Biochemist: A tryptophan sits on one of the helices of barstar, the barnase inhibitor, where our antibody Fv is modelled to dock. This barstar comes from Comamonadaceae.

Target: MPITGPQYLIELHGVRDMDAFTSAFNTGLINAAGGHWGGNWDAFNDYLSWPAEDSYTLILDGWTSCNALGERDLAIFEGILASNPHVLVRLT

Starting design: VH: EVQLVESGGGLVQPKGSLKLSCAASGFFFDVIAMNWVRQAPGKGLEWVARITNPFKDYATYYADSVKDRFTISRDDSQSMLYLQMNNLKTEDTAMYYCVRIYLSSQLEIILNGFAYWGQGTLVTVSA VL: DIQMTQSTSSLSASLGDRVTISCRASQDIDDGLNWYQQKPDGTVKVLIYYAYFLNSGVPSRFSGSGSGTDYSLTISNLEQEDIATYFCQQFKSTPWTFGGGTKLEIK

Structure prediction before any mutation:
């Protein structure tokens, strides 16, 4: 399956808490886009549009072993991603 | 279990108005964008409208065929989605579906597909 | 607006056949396309996301292909339960539009 365009890798293997989750996103996406995410979800939504690219692929590597998000936070995360169609999400 | 139940359809004359409702349950309604899709009898599917979540300030989007006549809205406290339809035309006759997208599975990406559909409510616009 | 065209509105095939349903976009949609199945009772489910990804629970005899403006849904080893109307839908830009549908019948 072809994935074209820019890609950002978020390393989530074994990530078990919000601090580690936030760190993975800073490392893989947000720092490079000029931001720093402290865990606020409104800010996360904003940062998804900070990369210069009009669209990009977000690779969530190790997603199945990641249990950092409680039920409500997971729903928020998924809801934000669904509301940002320029961000294509792959789970590996 | 995700459930979407539409109501409010019926027979209405051209230039009339009707308000559709969709009662949602089984998920965190207040964080997900919601959509209306319609299907005229014997015809294909047509996306009608979308309303986003609080992170996108509840921005709304409409198909050109309904723009300025239909208004999508939501009440997150009651988990309700609405479609106010004004100045109805015979070509608005259709089954109207409340739909939401589904974001994730363990091994797949499902971000922009209409994975959950209600049973629909029929709107008939006839003189 | 991006227009989606399914040039074949109706298709007849035999059990066990391989069928291909085509969908063309009026402009490049960069694989931003889904395929849906609507059964005769009106129920709709998504078969394929992002042109290629098979939705969970969908039989592996369904597959998607294509790029740019030209996309296809292929059904191998056609079964009785595959009687349905198939729709493509683009999600590259609003309004998210559907093709006109291809009704599949078994001879």
């Amino acid at each position: 399956m072809p994935i074209t365009g820019p890609q950002y890798l978020i390393e989530l293997h074994g990530v078990r808490d919000m601090d580690a989750f936030t760190s993975a996103f800073n490392t893989g996406l947000i720092n490079a886009a000029g931001g720093h995410w402290g865990g606020n979800w409104d800010a996360f939504n904003d940062y998804l549009s900070w990369p210069a690219e009009d669209s990009y692929t977000l690779i969530l590597d190790g997603w199945t072993s990641c249990n950092a998000l409680g039920e409500r936070d997971l729903a928020i995360f998924e809801g934000i991603l669904a509301s940002n169609p320029h961000v294509l999400v792959r789970l590996t | 279990e995700v459930q979407l139940v539409e109501s409010g359809g019926g027979l209405v004359q051209p230039k009339g108005s009707l308000k559709l409702s969709c009662a949602a349950s089984g998920f965190f309604f207040d964080v997900i964008a919601m959509n209306w899709v319609r299907q005229a009898p014997g015809k294909g599917l047509e996306w009608v409208a979308r309303i986003t979540n609080p992170f996108k300030d509840y921005a709304t989007y409409y198909a050109d065929s309904v723009k300025d006549r239909f208004t999508i809205s939501r009440d997150d406290s009651q988990s309700m989605l609405y479609l106010q339809m004004n100045n109805l035309k015979t070509e608005d006759t259709a089954m109207y579906y409340c739909v939401r997208i589904y974001l994730s599975s363990q091994l797949e990406i499902i971000l922009n597909g209409f994975a959950y559909w209600g049973q629909g409510t029929l709107v008939t616009v006839s003189a | 607006d991006i227009q989606m065209t399914q040039s074949t509105s109706s298709l007849s095939a035999s059990l066990g056949d391989r069928v291909t349903i085509s969908c063309r976009a009026s402009q490049d949609i960069d694989d931003g396309l889904n395929w849906y199945q609507q059964k005769p009772d009106g129920t709709v489910k998504v078969l394929i996301y992002y042109a290629y990804f098979l939705n969970s629970g969908v039989p592996s005899r369904f597959s998607g292909s294509g790029s740019g403006t030209d996309y296809s849904l292929t059904i191998s080893n056609l079964e009785q339960e595959d009687i349905a109307t198939y729709f493509c839908q683009q999600f590259k830009s609003t309004p998210w539009t559907f093709g006109g549908g291809t009704k599949l019948e078994i001879k």

What meets that tryptophan?

Structural biologist: VH F55 lies against target W41, D42, N45, I76 and I80, numbering sequentially along each chain. VH F28 and V31 cover the target helix around A75, while CDR-H3 and CDR-L2 reach the target strand around V89. All the structures and binding outcomes here are computed, not measured.

Biochemist: The first trial combines VH V31N, VH R50Y and VL D30G. What happens?

Structural biologist: It is expected to be a much weaker binder than its parent, the starting design. VH V31 touches target A75 and I76, whereas asparagine keeps only I76. A polar amide may suit that nonpolar patch poorly. The other positions have no steady target contact before or after, but could matter indirectly.

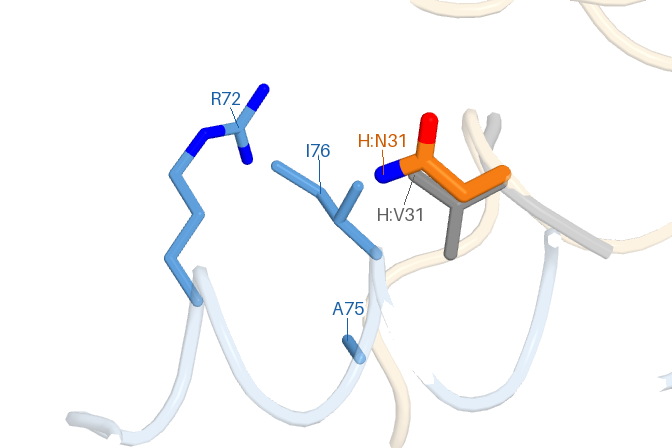
VH V31N near target R72, A75 and I76, with the old side chain gray, the new one orange and target residues blue. In every panel, a dashed line is a polar contact in that particular model; the text follows the consensus of the predictions, so the two can differ.

Biochemist: What about VH F28L with VH L103K?

Structural biologist: A far weaker binder is expected. Leucine at VH 28 keeps target E71 and A75 but loses R72. Lysine at VH 103 gives up the contact with target E78, despite their opposite charges. Either loss could be responsible.

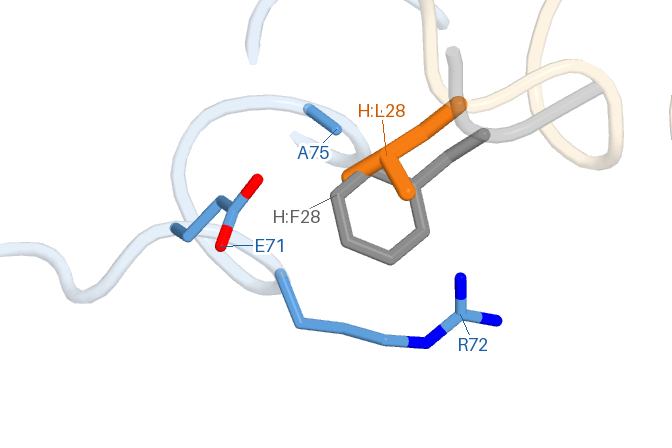
VH F28L beside target E71, R72 and A75.

Biochemist: And VH F55L with VL D30G and Y50K?

Structural biologist: That too is expected to bind much more weakly. No reliable pose emerges, so the new contacts are unknown. Removing the rings that meet target W41 and L88 is a plausible cause, though the edits cannot be separated.

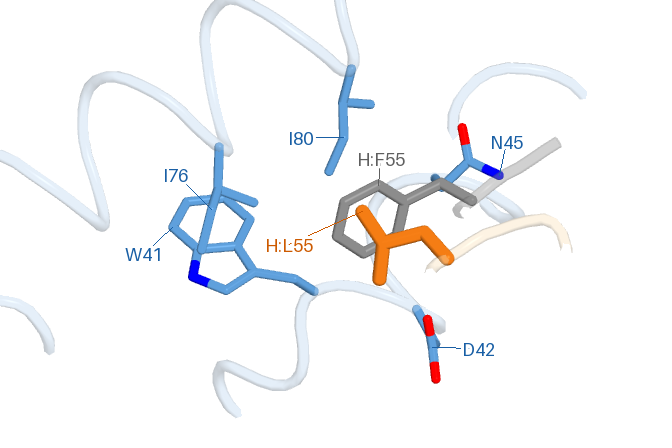
VH F55L with target W41, D42, N45, I76 and I80.

Biochemist: How do VH N112L and VL F53I fare?

Structural biologist: Predicted binding is about the same, so the parent stays. Leucine rests on target A82 and P85, which asparagine only grazes, and VL 53 trades target R90 for M1. CDR-H3 also gains backbone hydrogen bonds to the target strand, without evident benefit.

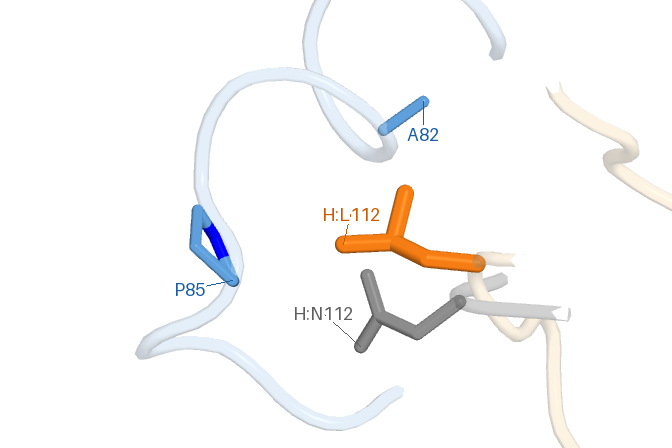
VH N112L beside target A82 and P85.

Biochemist: What comes of VH I101L with VL Y52D?

Structural biologist: Neither a stronger nor a weaker binder is expected. VH 101 loosens its contact with target A82, and VL 52 largely leaves target M1 and P2. A new hydrogen bond from VL Y50 to the backbone of target V89 may compensate.

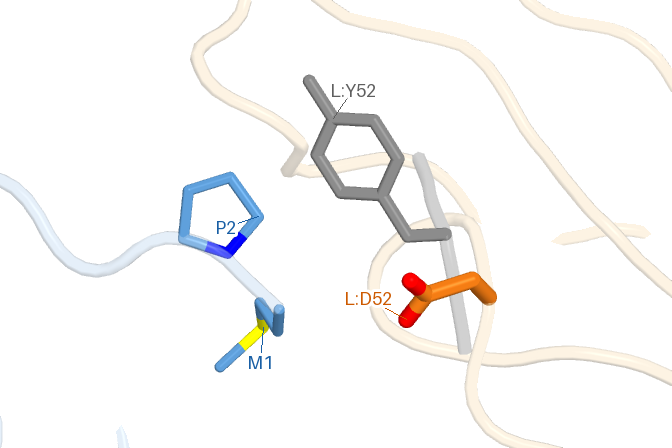
VL Y52D near target M1 and P2.

Biochemist: Suppose the edits are VH F28A and L103A?

Structural biologist: This is expected to be a weaker binder. The alanines only skim target R72, A75 and E78, suggesting that lost packing matters. The pose also shifts, bringing VL F91 onto target L88 and VL W96 onto target P85, which may explain why the setback is smaller than with leucine and lysine.

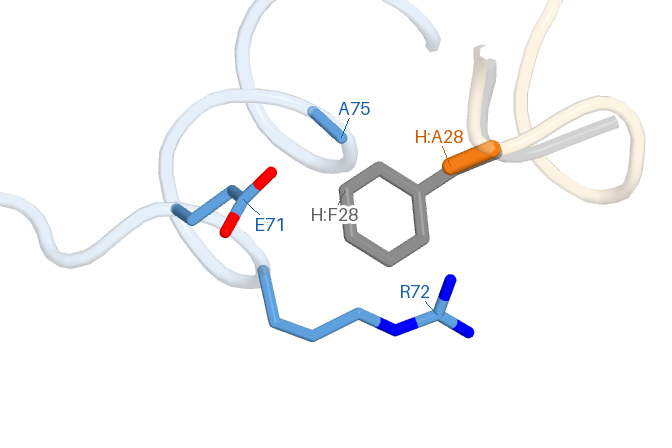
VH F28A with target E71, R72 and A75.

Biochemist: What of VH V31P, VH K56P and VL F53Y?

Structural biologist: The prediction is a much weaker binder, with no dependable pose. In the parent, VH V31 sits on the target helix and VH K56 hydrogen-bonds to target N84. Prolines could remove those contacts or distort the loops.

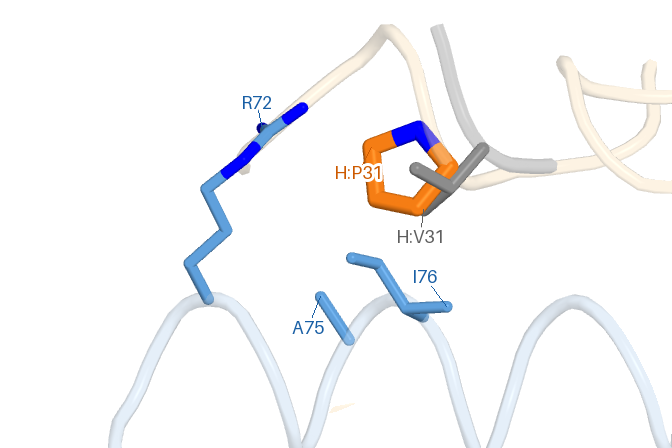
VH V31P near target R72, A75 and I76.

Biochemist: And VH T52E with VH I110L?

Structural biologist: It is expected to be a much stronger binder, and becomes the parent. Neither old residue touches barstar steadily. Now VH E52 hydrogen-bonds to target S83, perhaps through its longer reach. VH L110 nestles against target V89 and L91 and forms a backbone-to-backbone hydrogen bond with that valine. Together these apparently outweigh VH L111 leaving target V89 and VL F53 leaving target R90.

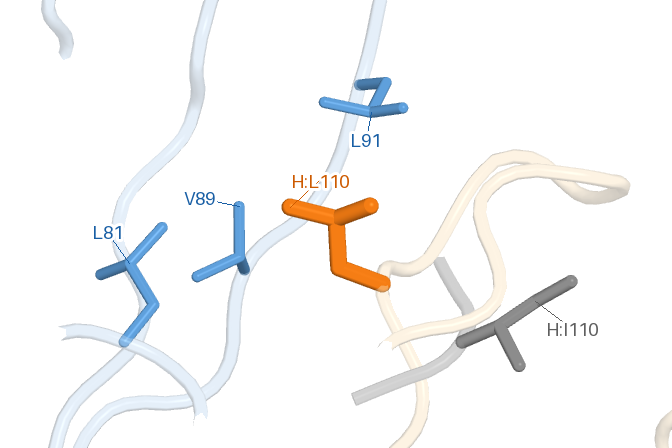
VH I110L beside target L81, V89 and L91.

Biochemist: On that parent, what do VH L111Y, VH N112P and VL F53Y do?

Structural biologist: A stronger binder is expected, and all three carry forward. VH Y111 reaches target P85, where leucine has no steady contact. VH P112 exchanges a hydrogen bond to the backbone of target A82 for packing against A82 and P85. VL Y53 settles onto target M1, and VL F91 and W96 also meet target P85. Surrounding that nonpolar proline with rings plausibly helps, though no edit is isolated.

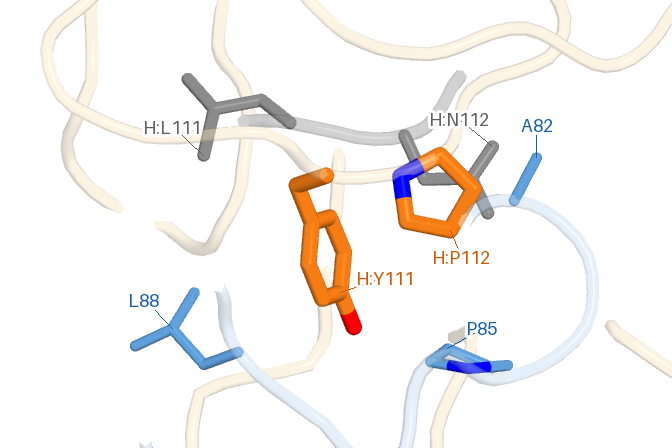
VH N112P and L111Y with target A82, P85 and L88.

Biochemist: How about VH L103V and L107T?

Structural biologist: Expected binding is essentially unchanged, and the parent is kept. Valine covers target E78, L81 and A82 just as leucine does, while VH 107 only brushes target L91 either way.

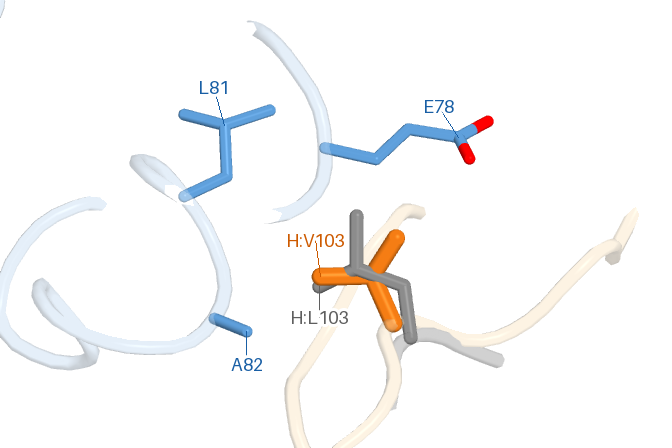
VH L103V beside target E78, L81 and A82.

Biochemist: What happens with VL G32R, Y52S and F91L?

Structural biologist: The design is expected to bind about as well as the parent. Arginine adds a hydrogen bond to the backbone of target P85, where glycine offers none. However, serine leaves target M1 and the packing around target P85 thins, so gains and losses may cancel.

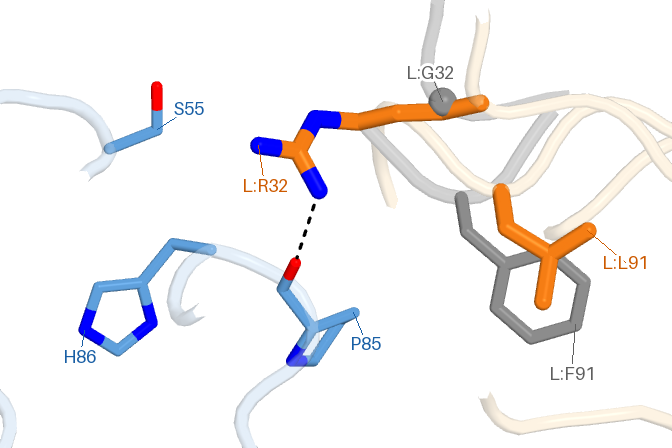
VL G32R and F91L near target S55, P85 and H86.

Biochemist: And VL G32R paired with VH I101T?

Structural biologist: Again, a comparable binder is predicted. VH 101 remains marginal at target A82. Arginine hydrogen-bonds to the backbone of target P85 and H86, and the contacts do not explain why that brings no gain.

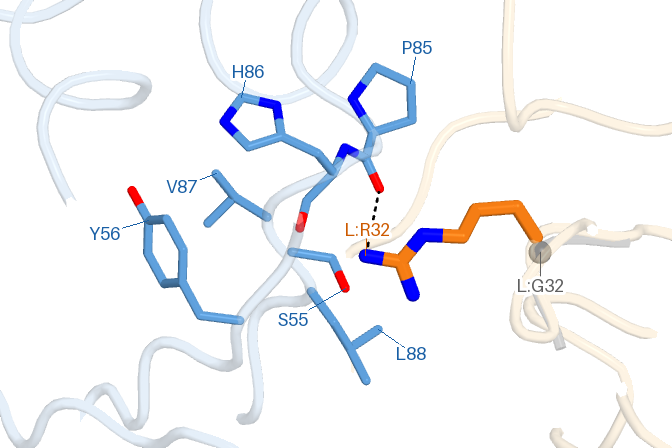
VL G32R with target S55, Y56, P85, H86, V87 and L88.

Biochemist: What if VH L103V joins VL G32R and F91L?

Structural biologist: Predicted strength stays level. Valine preserves the helix contacts, and VL L91 still lies against target P85. Arginine hydrogen-bonds to target S55 and the backbone of target D54. Its changing partners across trials suggest it has no single preferred site.

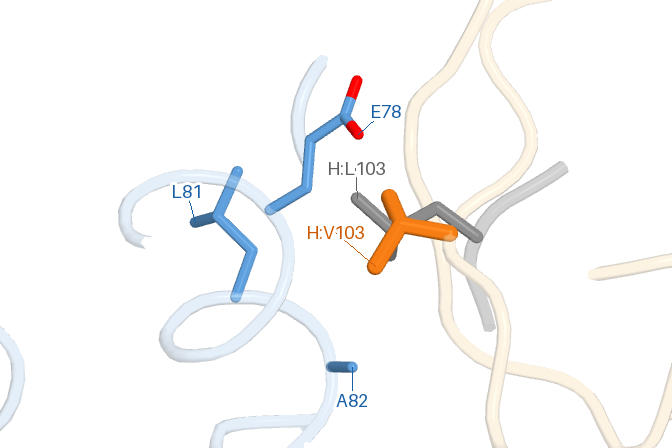
VH L103V near target E78, L81 and A82.

Biochemist: And VL D30S with VL G32R?

Structural biologist: No real change in binding is expected, so neither is kept. VL D30 hydrogen-bonds to target S55 in the parent. Serine loses that bond and arginine supplies one, apparently an even trade.

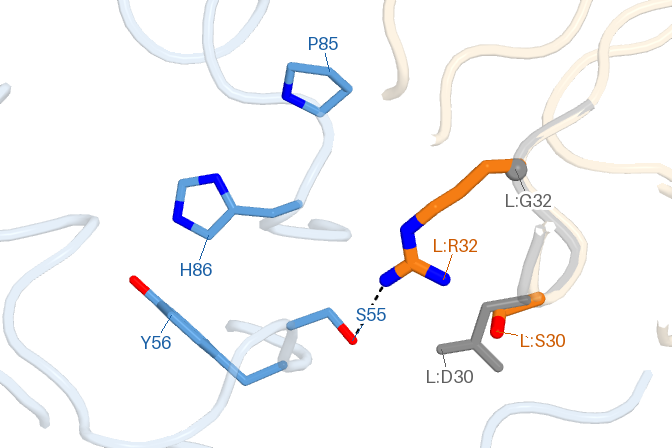
VL G32R and D30S beside target S55, Y56, P85 and H86.

Biochemist: What do VH A33V, P54E and E108S give?

Structural biologist: A design expected to be a far weaker binder. VH E54 puts negative charge near target D42, which proline scarcely touches. Repulsion may disturb CDR-H2, since VH N53 loses its hydrogen bonds to target G79 and S83. VH Y111 also leaves target P85. VH 33 still just grazes target S83, and VH 108 keeps its backbone bond with target L91.

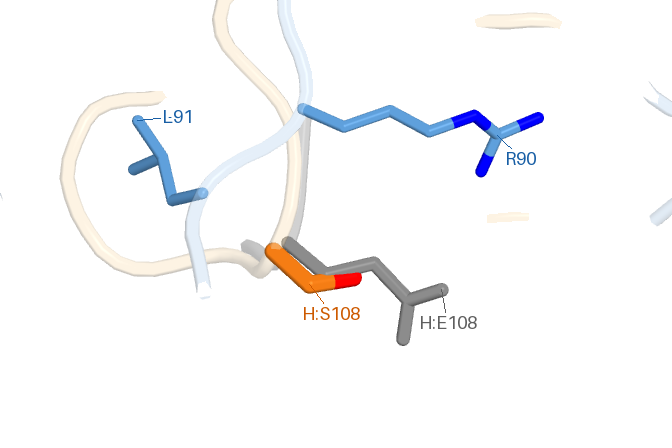
VH E108S with target R90 and L91.

Biochemist: Which design comes out best overall?

Structural biologist: The one carrying VH T52E, I110L, L111Y and N112P with VL F53Y. Its interface is confidently modelled, and it is expected to be a much stronger binder than the start.

Final design: VH: EVQLVESGGGLVQPKGSLKLSCAASGFFFDVIAMNWVRQAPGKGLEWVARIENPFKDYATYYADSVKDRFTISRDDSQSMLYLQMNNLKTEDTAMYYCVRIYLSSQLEILYPGFAYWGQGTLVTVSA VL: DIQMTQSTSSLSASLGDRVTISCRASQDIDDGLNWYQQKPDGTVKVLIYYAYYLNSGVPSRFSGSGSGTDYSLTISNLEQEDIATYFCQQFKSTPWTFGGGTKLEIK

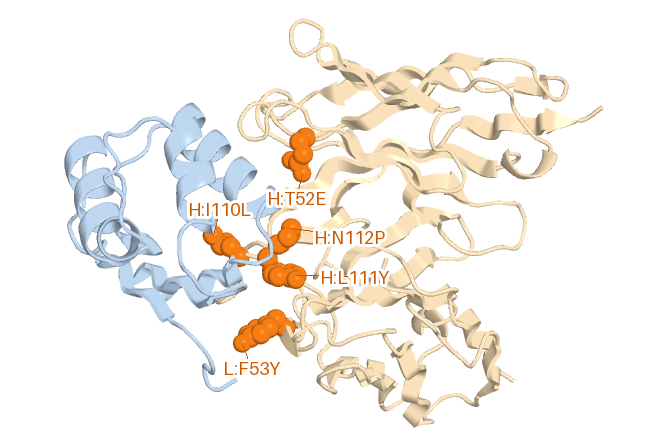
The final complex, with barstar pale blue, the binder pale orange and side chains that differ from the start as orange spheres.

Biochemist: So what does barstar want from a binder?

Structural biologist: The predictions favor nonpolar cover for its helices: aromatic VH F55 by target W41, aromatic VH F28 by target R72, valine at VH 31, and leucine or valine at VH 103. They favor hydrogen-bonding side chains at VH 52, 53 and 56 around target S83 and N84. Along the target strand, they favor backbone pairing with leucine at VH 110, and around target P85, rings such as VH Y111 and P112.

Extra hydrogen bonds from VL 32 bring no predicted advantage in these combinations. The changes to avoid are shrinking VH F28 or F55, asparagine or proline at VH 31, proline at VH 56, lysine or alanine at VH 103, and negative charge beside target D42. Because every trial combines edits, each of these preferences remains an inference.